User: A tryptophan sits in a loop of my target, the uncharacterized 17.5 kDa protein from the tk-vs intergenic region of phage T4. An 88-residue minibinder is modelled against that loop and nearby helices.

Target: MIVKYIKGDIVALFAEGKNIAHGCNCFHTMGSGVAGQLTKAFPKILEADKLQTEWGDVTKLGSYSVYEKYFRTHKAYCFNLYTQFQPGPNFEYSALMNCMLELNEFGENKLIKPTIYMPRIGAGIGKGNWDIIEGILDTYSSKLEIVIVDWEPLL

Starting binder: LFEGLPGEERDEGRRQRQYHPDYKAFLDEASAQLIAIGPDATERQIEAVARRVAARALARVPPRVRRVLLRKGINFFRKLVAAMRRAR

Predicted structure:
């Protein structure tokens, strides 16, 4: 479930060893928005997308690929959630719902409920309605702790 | 798939884009019907809704591709019903 909203930088959170998720298209592109910032800092996020999935495969919708980054004492996950088919203003609510059903299974398989940091997935470039998206995230995440990260520059 | 041959990759992506509206309609319509049935939807009802909606929404999709999309959809719909049961 969504446990809080914070202001911060999701790139920095992943660098610190936090688990993160972000929205993706199905065409191996992460050039803008949160995905662009993440792949600029961590090119292996896009590599995971390219190695684990087929370019333009419609069956990616509602699933994810994952980059596992190793830290000294643990590993952290970056989940590439396939929430739209094509890039641009093409967010799909059913795709997010199905992504969350799959991500919740990942949480169900953990001894400790994982905390996952997310931007407002789908509400930016994707042109989704955040009130609906928030409801989906909260409803389908009983095995997760979700922290919504509103971008704020570090001063 | 065709990682080393850009023309073949674009042709495959073009074929997948052609089915995207049909698959989206299938997922949206079946999910809406199962949400309306609610948390007590049986396995039999999940499959019946999925097949009935697929026969309509995926009618133009080649049978081999339709089978893949239907199987994928049924898996999502089972998880959807299980999640509704937990929220009850």
């Amino acid at each position: 479930m969504i446990v809080k909203y914070i202001k911060g930088d999701i790139v920095a959170l992943f660098a610190e060893g936090k688990n993160i998720a972000h929205g993706c298209n199905c065409f191996h592109t992460m050039g803008s928005g949160v995905a662009g910032q993440l792949t600029k800092a961590f090119p292996k996020i896009l590599e995971a997308d390219k190695l684990q999935t087929e370019w333009g495969d419609v069956t990616k919708l509602g699933s994810y690929s994952v980059y596992e980054k190793y830290f000294r004492t643990h590993k952290a996950y970056c989940f590439n959630l396939y929430t739209q088919f094509q890039p641009g203003p093409n967010f799909e609510y059913s795709a997010l719902m199905n992504c969350m059903l799959e991500l919740n299974e990942f949480g169900e398989n953990k001894l400790i409920k994982p905390t996952i940091y997310m931007p407002r997935i789908g509400a930016g470039i994707g042109k989704g309605n955040w009130d609906i998206i928030e409801g989906i995230l909260d409803t389908y995440s009983s095995k997760l702790e979700i922290v919504i990260v509103d971008w704020e520059p570090l001063l | 798939l065709f990682e080393g041959l850009p023309g073949e990759e674009r042709d495959e992506g073009r074929r997948q884009r052609q089915y995207h509206p049909d698959y989206k309609a299938f997922l949206d319509e079946a999910s809406a019907q199962l949400i309306a049935i609610g948390p007590d939807a049986t396995e039999r009802q999940i499959e019946a809704v999925a097949r009935r909606v697929a026969a309509r929404a995926l009618a133009r999709v080649p049978p081999r591709v339709r089978r893949v999309l239907l199987r994928k959809g049924i898996n999502f719909f089972r998880k959807l019903v299980a999640a509704m049961r937990r929220a009850r």

Advisor: Every structure and outcome here is computed, not measured. Substitutions are in the binder, and each design is compared with the reference, the best so far.

User: Would E9V+K72Y help or hurt the interaction?

Advisor: Hurt, by prediction. Binder Glu9 and Lys72 originally rest against target Trp55 and Thr59, respectively. The new design has no reliable placement, so contacts cannot explain the loss.

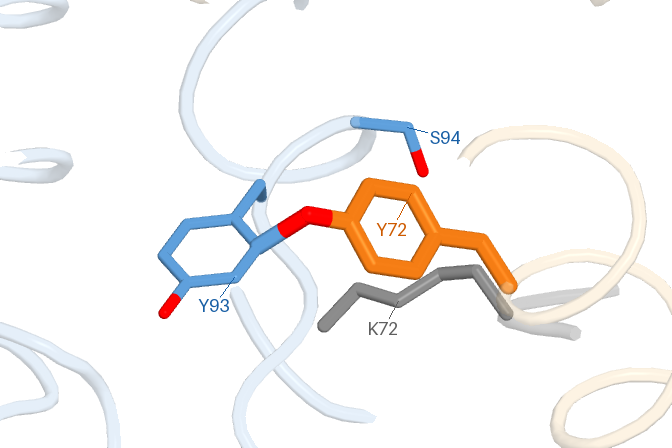
K72Y near target Tyr93 and Ser94, with the old binder overlaid on the new pose, old side chain gray, new orange and target residues blue. Each close-up shows one of several predicted models, with close polar atoms joined by dashes; a bond that most other predictions lack is treated as absent in the text.

User: Is L1H+H20I+K79H favourable for binding?

Advisor: No, it is predicted to be unfavourable. It removes binder His20, which hydrogen-bonds to target Glu92, and binder Lys79, which forms salt bridges with target Glu102 and Glu105. The resulting pose is too uncertain to assign blame.

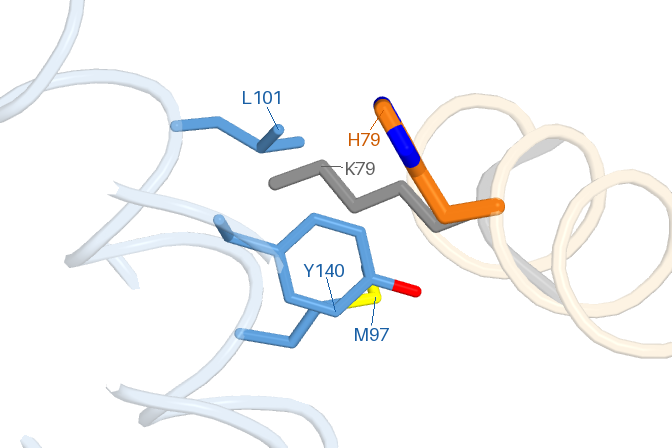
K79H near target Met97, Leu101 and Tyr140, with the old binder overlaid.

User: Does F76Y+K79M weaken the interaction?

Advisor: No, the predicted interaction tightens greatly, and this becomes the reference. The binder shifts, and position 76 in its third helix trades target Gly62, Asn98 and Glu102 for Ser94 and Met97. Binder Met79 gives up lysine's salt bridges and lies against target Met97, Leu101 and Tyr140. Methionine plausibly suits that hydrophobic patch, though neither substitution is tested alone.

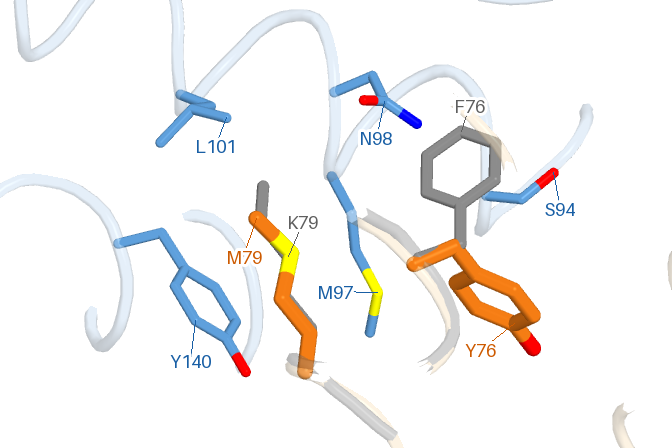
F76Y+K79M near target Ser94, Met97, Leu101 and Tyr140, with the old binder overlaid.

User: Would G7P+R17E+K24Q help or hurt?

Advisor: Neither, really, in the model. In the binder's first helix, Glu17 keeps arginine's contacts with target Phe27 and Phe85, adding Trp55 and Gly56. Binder Gln24 hydrogen-bonds to target Glu92, while position 7 makes no lasting contact. The reference stays.

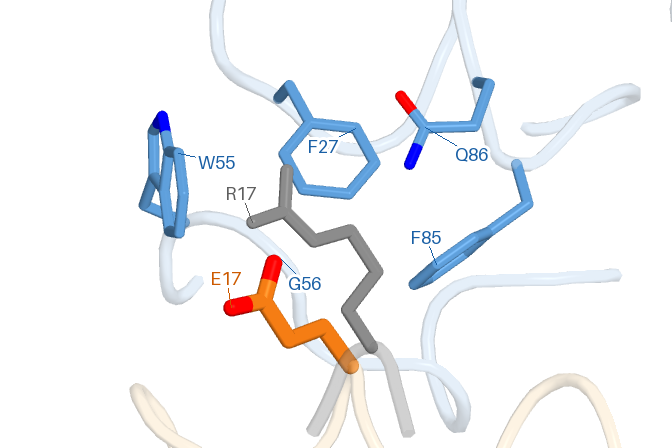
R17E near target Phe27, Trp55, Gly56 and Phe85.

User: Is G13A+K72R a favourable change?

Advisor: It is predicted to be neutral, and is not kept. Binder Ala13 meets target Trp55. Binder Arg72 preserves lysine's hydrogen bonds to the target backbone at Thr59 and Leu61 and adds a salt bridge to target Glu102, without evident benefit.

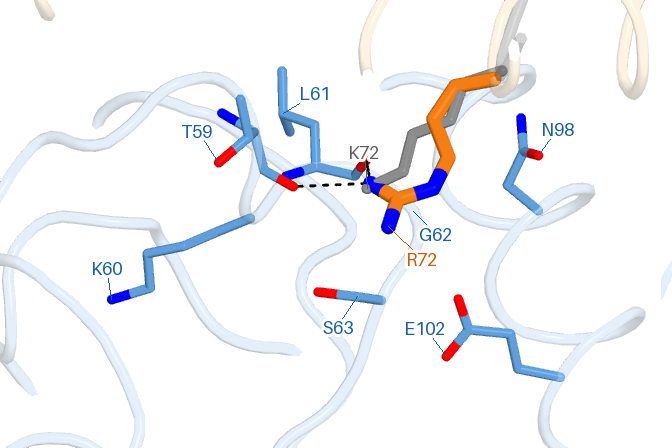
K72R near target Thr59, Leu61 and Glu102.

User: Does R17E+K24Q+N75D weaken the interaction?

Advisor: No, predicted binding is essentially unaffected, so the reference stands. Binder Glu17 and Gln24 gain hydrogen bonds, including to target Gln86 and Glu92, respectively. Binder Asp75 loses asparagine's bond to target Asn98 but still touches Leu101.

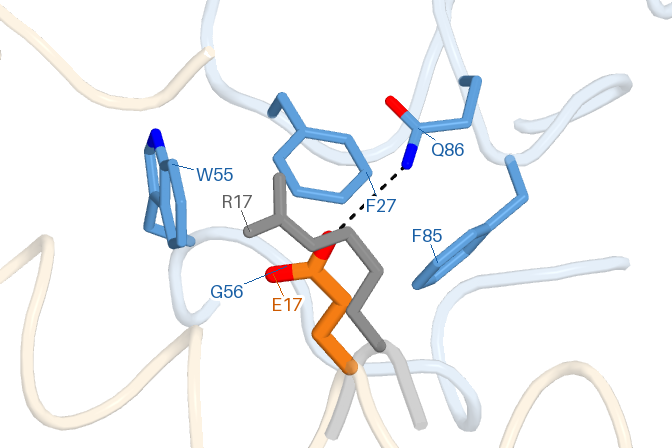
R17E near target Phe27, Gly56, Phe85 and Gln86.

User: Would K24Q+V65S+N75D help or hurt?

Advisor: Help slightly, by prediction, making this the reference. Binder Gln24 only grazes target Glu92, as lysine does, while binder Ser65 eases off target Thr59 and binder Asp75 drops the bond to target Asn98. The gain may be indirect: binder Tyr23, Leu69 and Arg86 now reach target Val58, Thr59 and Tyr140, respectively.

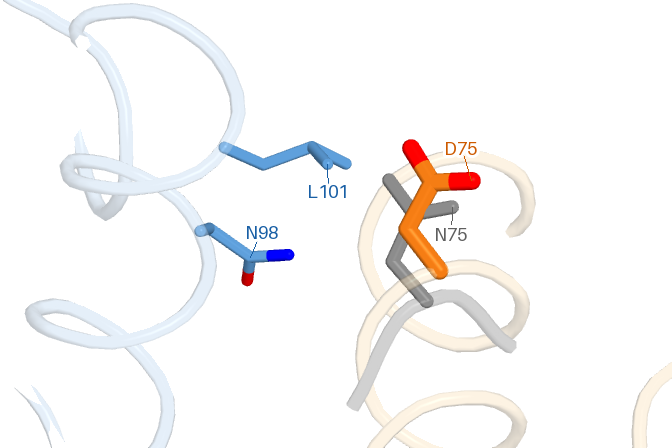
N75D near target Asn98 and Leu101.

User: Could you say whether R17Q+S65I+K72N is favourable?

Advisor: It is unfavourable in the model. Binder Gln17 bonds to target Gln86 and binder Ile65 leans on target Thr59, but binder Asn72 loses lysine's bond to that threonine's backbone. Asparagine may be too short to bridge the loop.

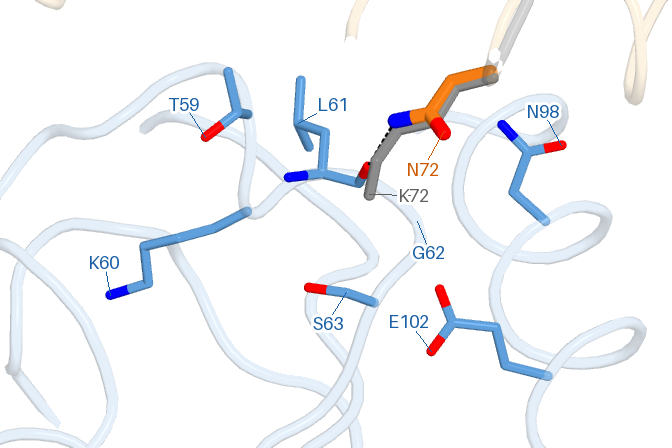
K72N near target Thr59, Leu61 and Asn98.

User: Does G13W+K72Q+Y76T weaken the interaction?

Advisor: Yes, predicted binding weakens sharply. Binder Trp13 gains target Phe27 and Trp55, but binder Gln72 misses the target's Thr59 backbone. Binder Thr76 bonds to target Asn98 while losing Met97. Removing both lysine's reach and tyrosine's ring may explain the drop.

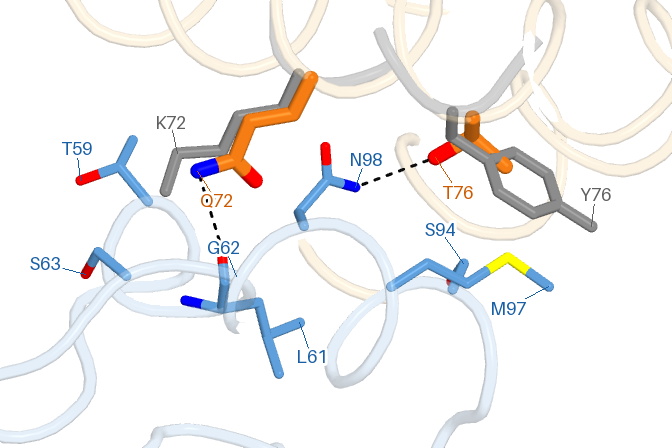
K72Q+Y76T near target Thr59, Leu61, Ser94, Met97 and Asn98.

User: Would L1M+R17E+K72R help or hurt?

Advisor: Hurt considerably, the prediction says. Binder Met1 has no stable contact and binder Arg72 keeps the backbone bonds. Binder Glu17 loses target Phe85, and binder Arg86 releases target Tyr140. Both R17E and K72R appear in earlier neutral designs, and the contacts do not readily explain so large a loss.

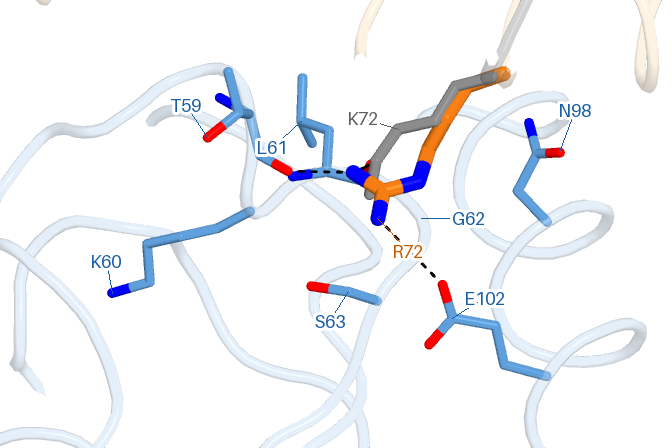
K72R near target Thr59, Leu61, Asn98 and Glu102.

User: Is F2H+E9R favourable for binding?

Advisor: It is computed to be neutral, leaving the reference unchanged. Neither new side chain holds onto the target. Binder Glu3 and Leu5 gain contacts, perhaps offsetting those lost by binder Arg17 and Arg86.

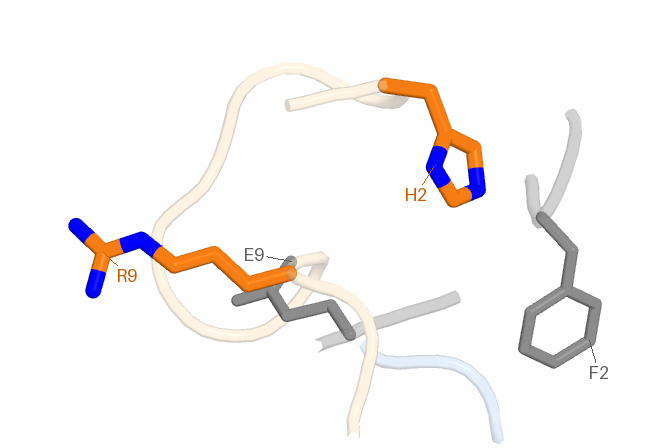
F2H+E9R with the old binder overlaid and no target residue close enough to draw.

User: Does E9V+E12M+M79F weaken the interaction?

Advisor: Yes, in the model it does. Binder Val9 and Met12 hardly engage the target. Binder Phe79 still touches target Met97 and Tyr140 but loses the backbone hydrogen bond to the latter. The binder shifts, and its Lys72 loses the bond to target Thr59. A rigid ring may fit less well than flexible methionine.

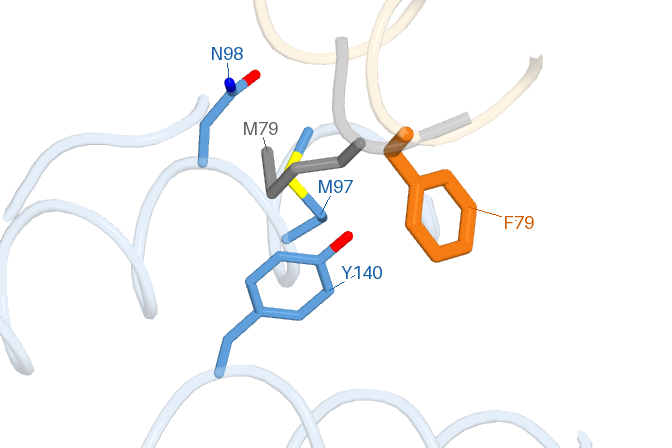
M79F near target Met97, Asn98 and Tyr140.

User: Would R17A+P21R+V49I help or hurt?

Advisor: Help, by prediction, and this becomes the reference. Binder Ala17 gives up arginine's packing against target Phe27 and Phe85, while binder positions 21 and 49 remain without steady contacts. Binder Gln16 regains a hydrogen bond to the target's Val58 backbone, and binder Leu1 reaches target Gln86. Alanine might let the helix settle, but its effect is not isolated.

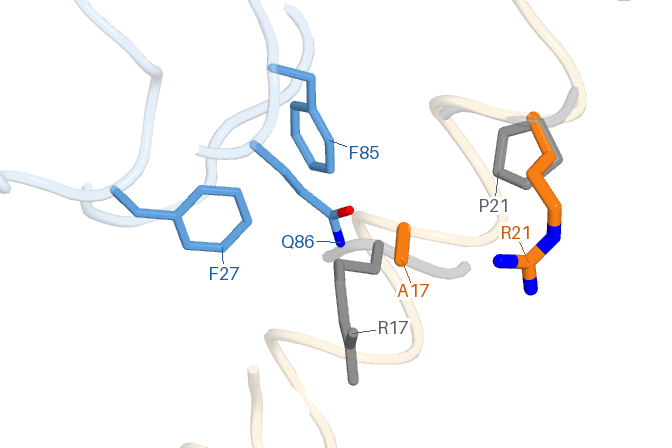
R17A+P21R with target Phe27, Phe85 and Gln86.

User: Is Q16H+H20F a favourable change?

Advisor: No, it is predicted to be slightly unfavourable. Binder His16 bonds to the target backbone at Trp55 and Gly56 instead of Val58. Binder Phe20 keeps target Val58 and Phe85 and adds Leu61, but cannot hydrogen-bond to Glu92. Either lost bond could matter.

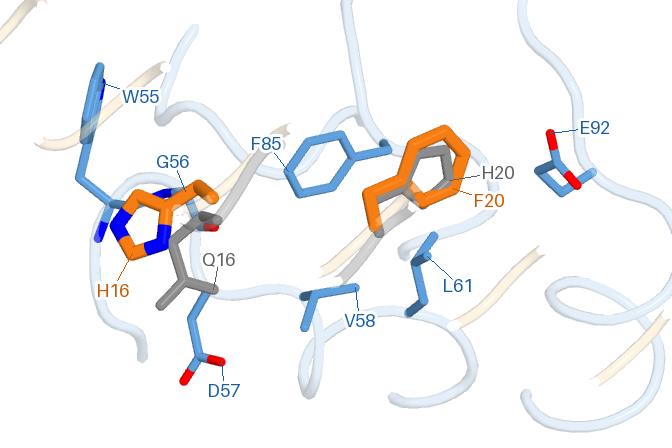
Q16H+H20F near target Trp55, Gly56, Val58, Phe85 and Glu92.

User: Does L5V+G13V weaken the interaction?

Advisor: No, modelled binding is about the same, and the reference stays. Binder Val5 draws back from target Trp55, while binder Val13 settles against that ring and target Phe27, possibly an even trade.

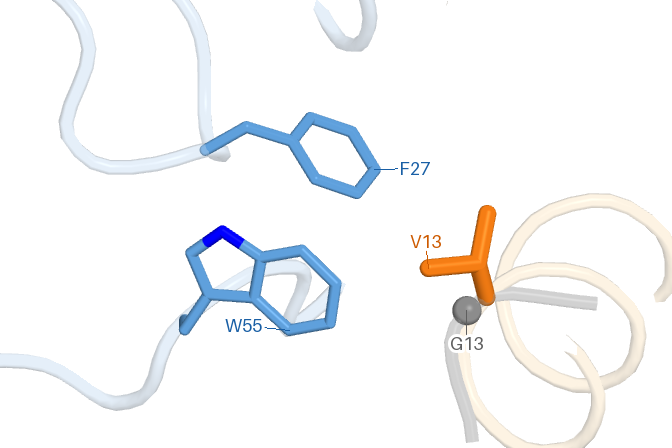
G13V near target Phe27 and Trp55.

User: Which design is best overall, and what does this target want?

Advisor: The best carries R17A+P21R+K24Q+V49I+V65S+N75D+F76Y+K79M. It has a confidently modelled interface and is predicted to bind far better than the start.

Final binder: LFEGLPGEERDEGRRQAQYHRDYQAFLDEASAQLIAIGPDATERQIEAIARRVAARALARVPPRSRRVLLRKGIDYFRMLVAAMRRAR

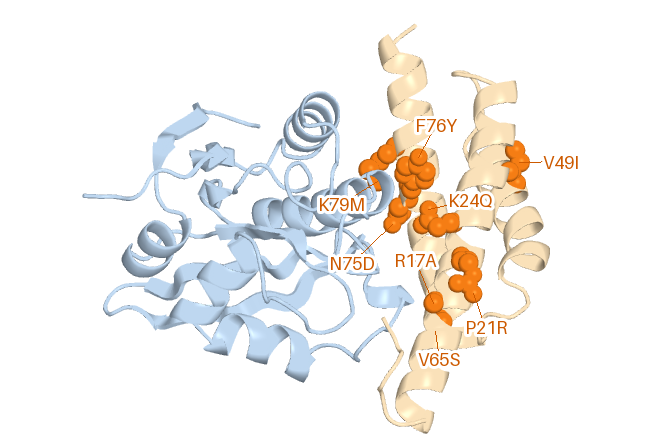
The final complex, with the target pale blue, the binder pale orange and substituted side chains as orange spheres.

The predictions favor tyrosine at binder position 76 together with methionine at 79, covering target Ser94, Met97 and Tyr140. They also favor a long hydrogen-bond donor at binder position 72, such as lysine, reaching the target backbone at Thr59 and Leu61.

In the binder's first helix, they lean toward Gln16 and His20, bonding to target Val58 and Glu92, and accept a small residue at 17. Hydrophobic residues at the binder's N-terminus cover target Phe27 and Trp55, but added bulk at binder position 13 shows no benefit.

Since substitutions always come in groups, the cautions are inferences: avoid shortening binder Lys72, removing the ring at 76, placing a ring at 79, or making 20 nonpolar.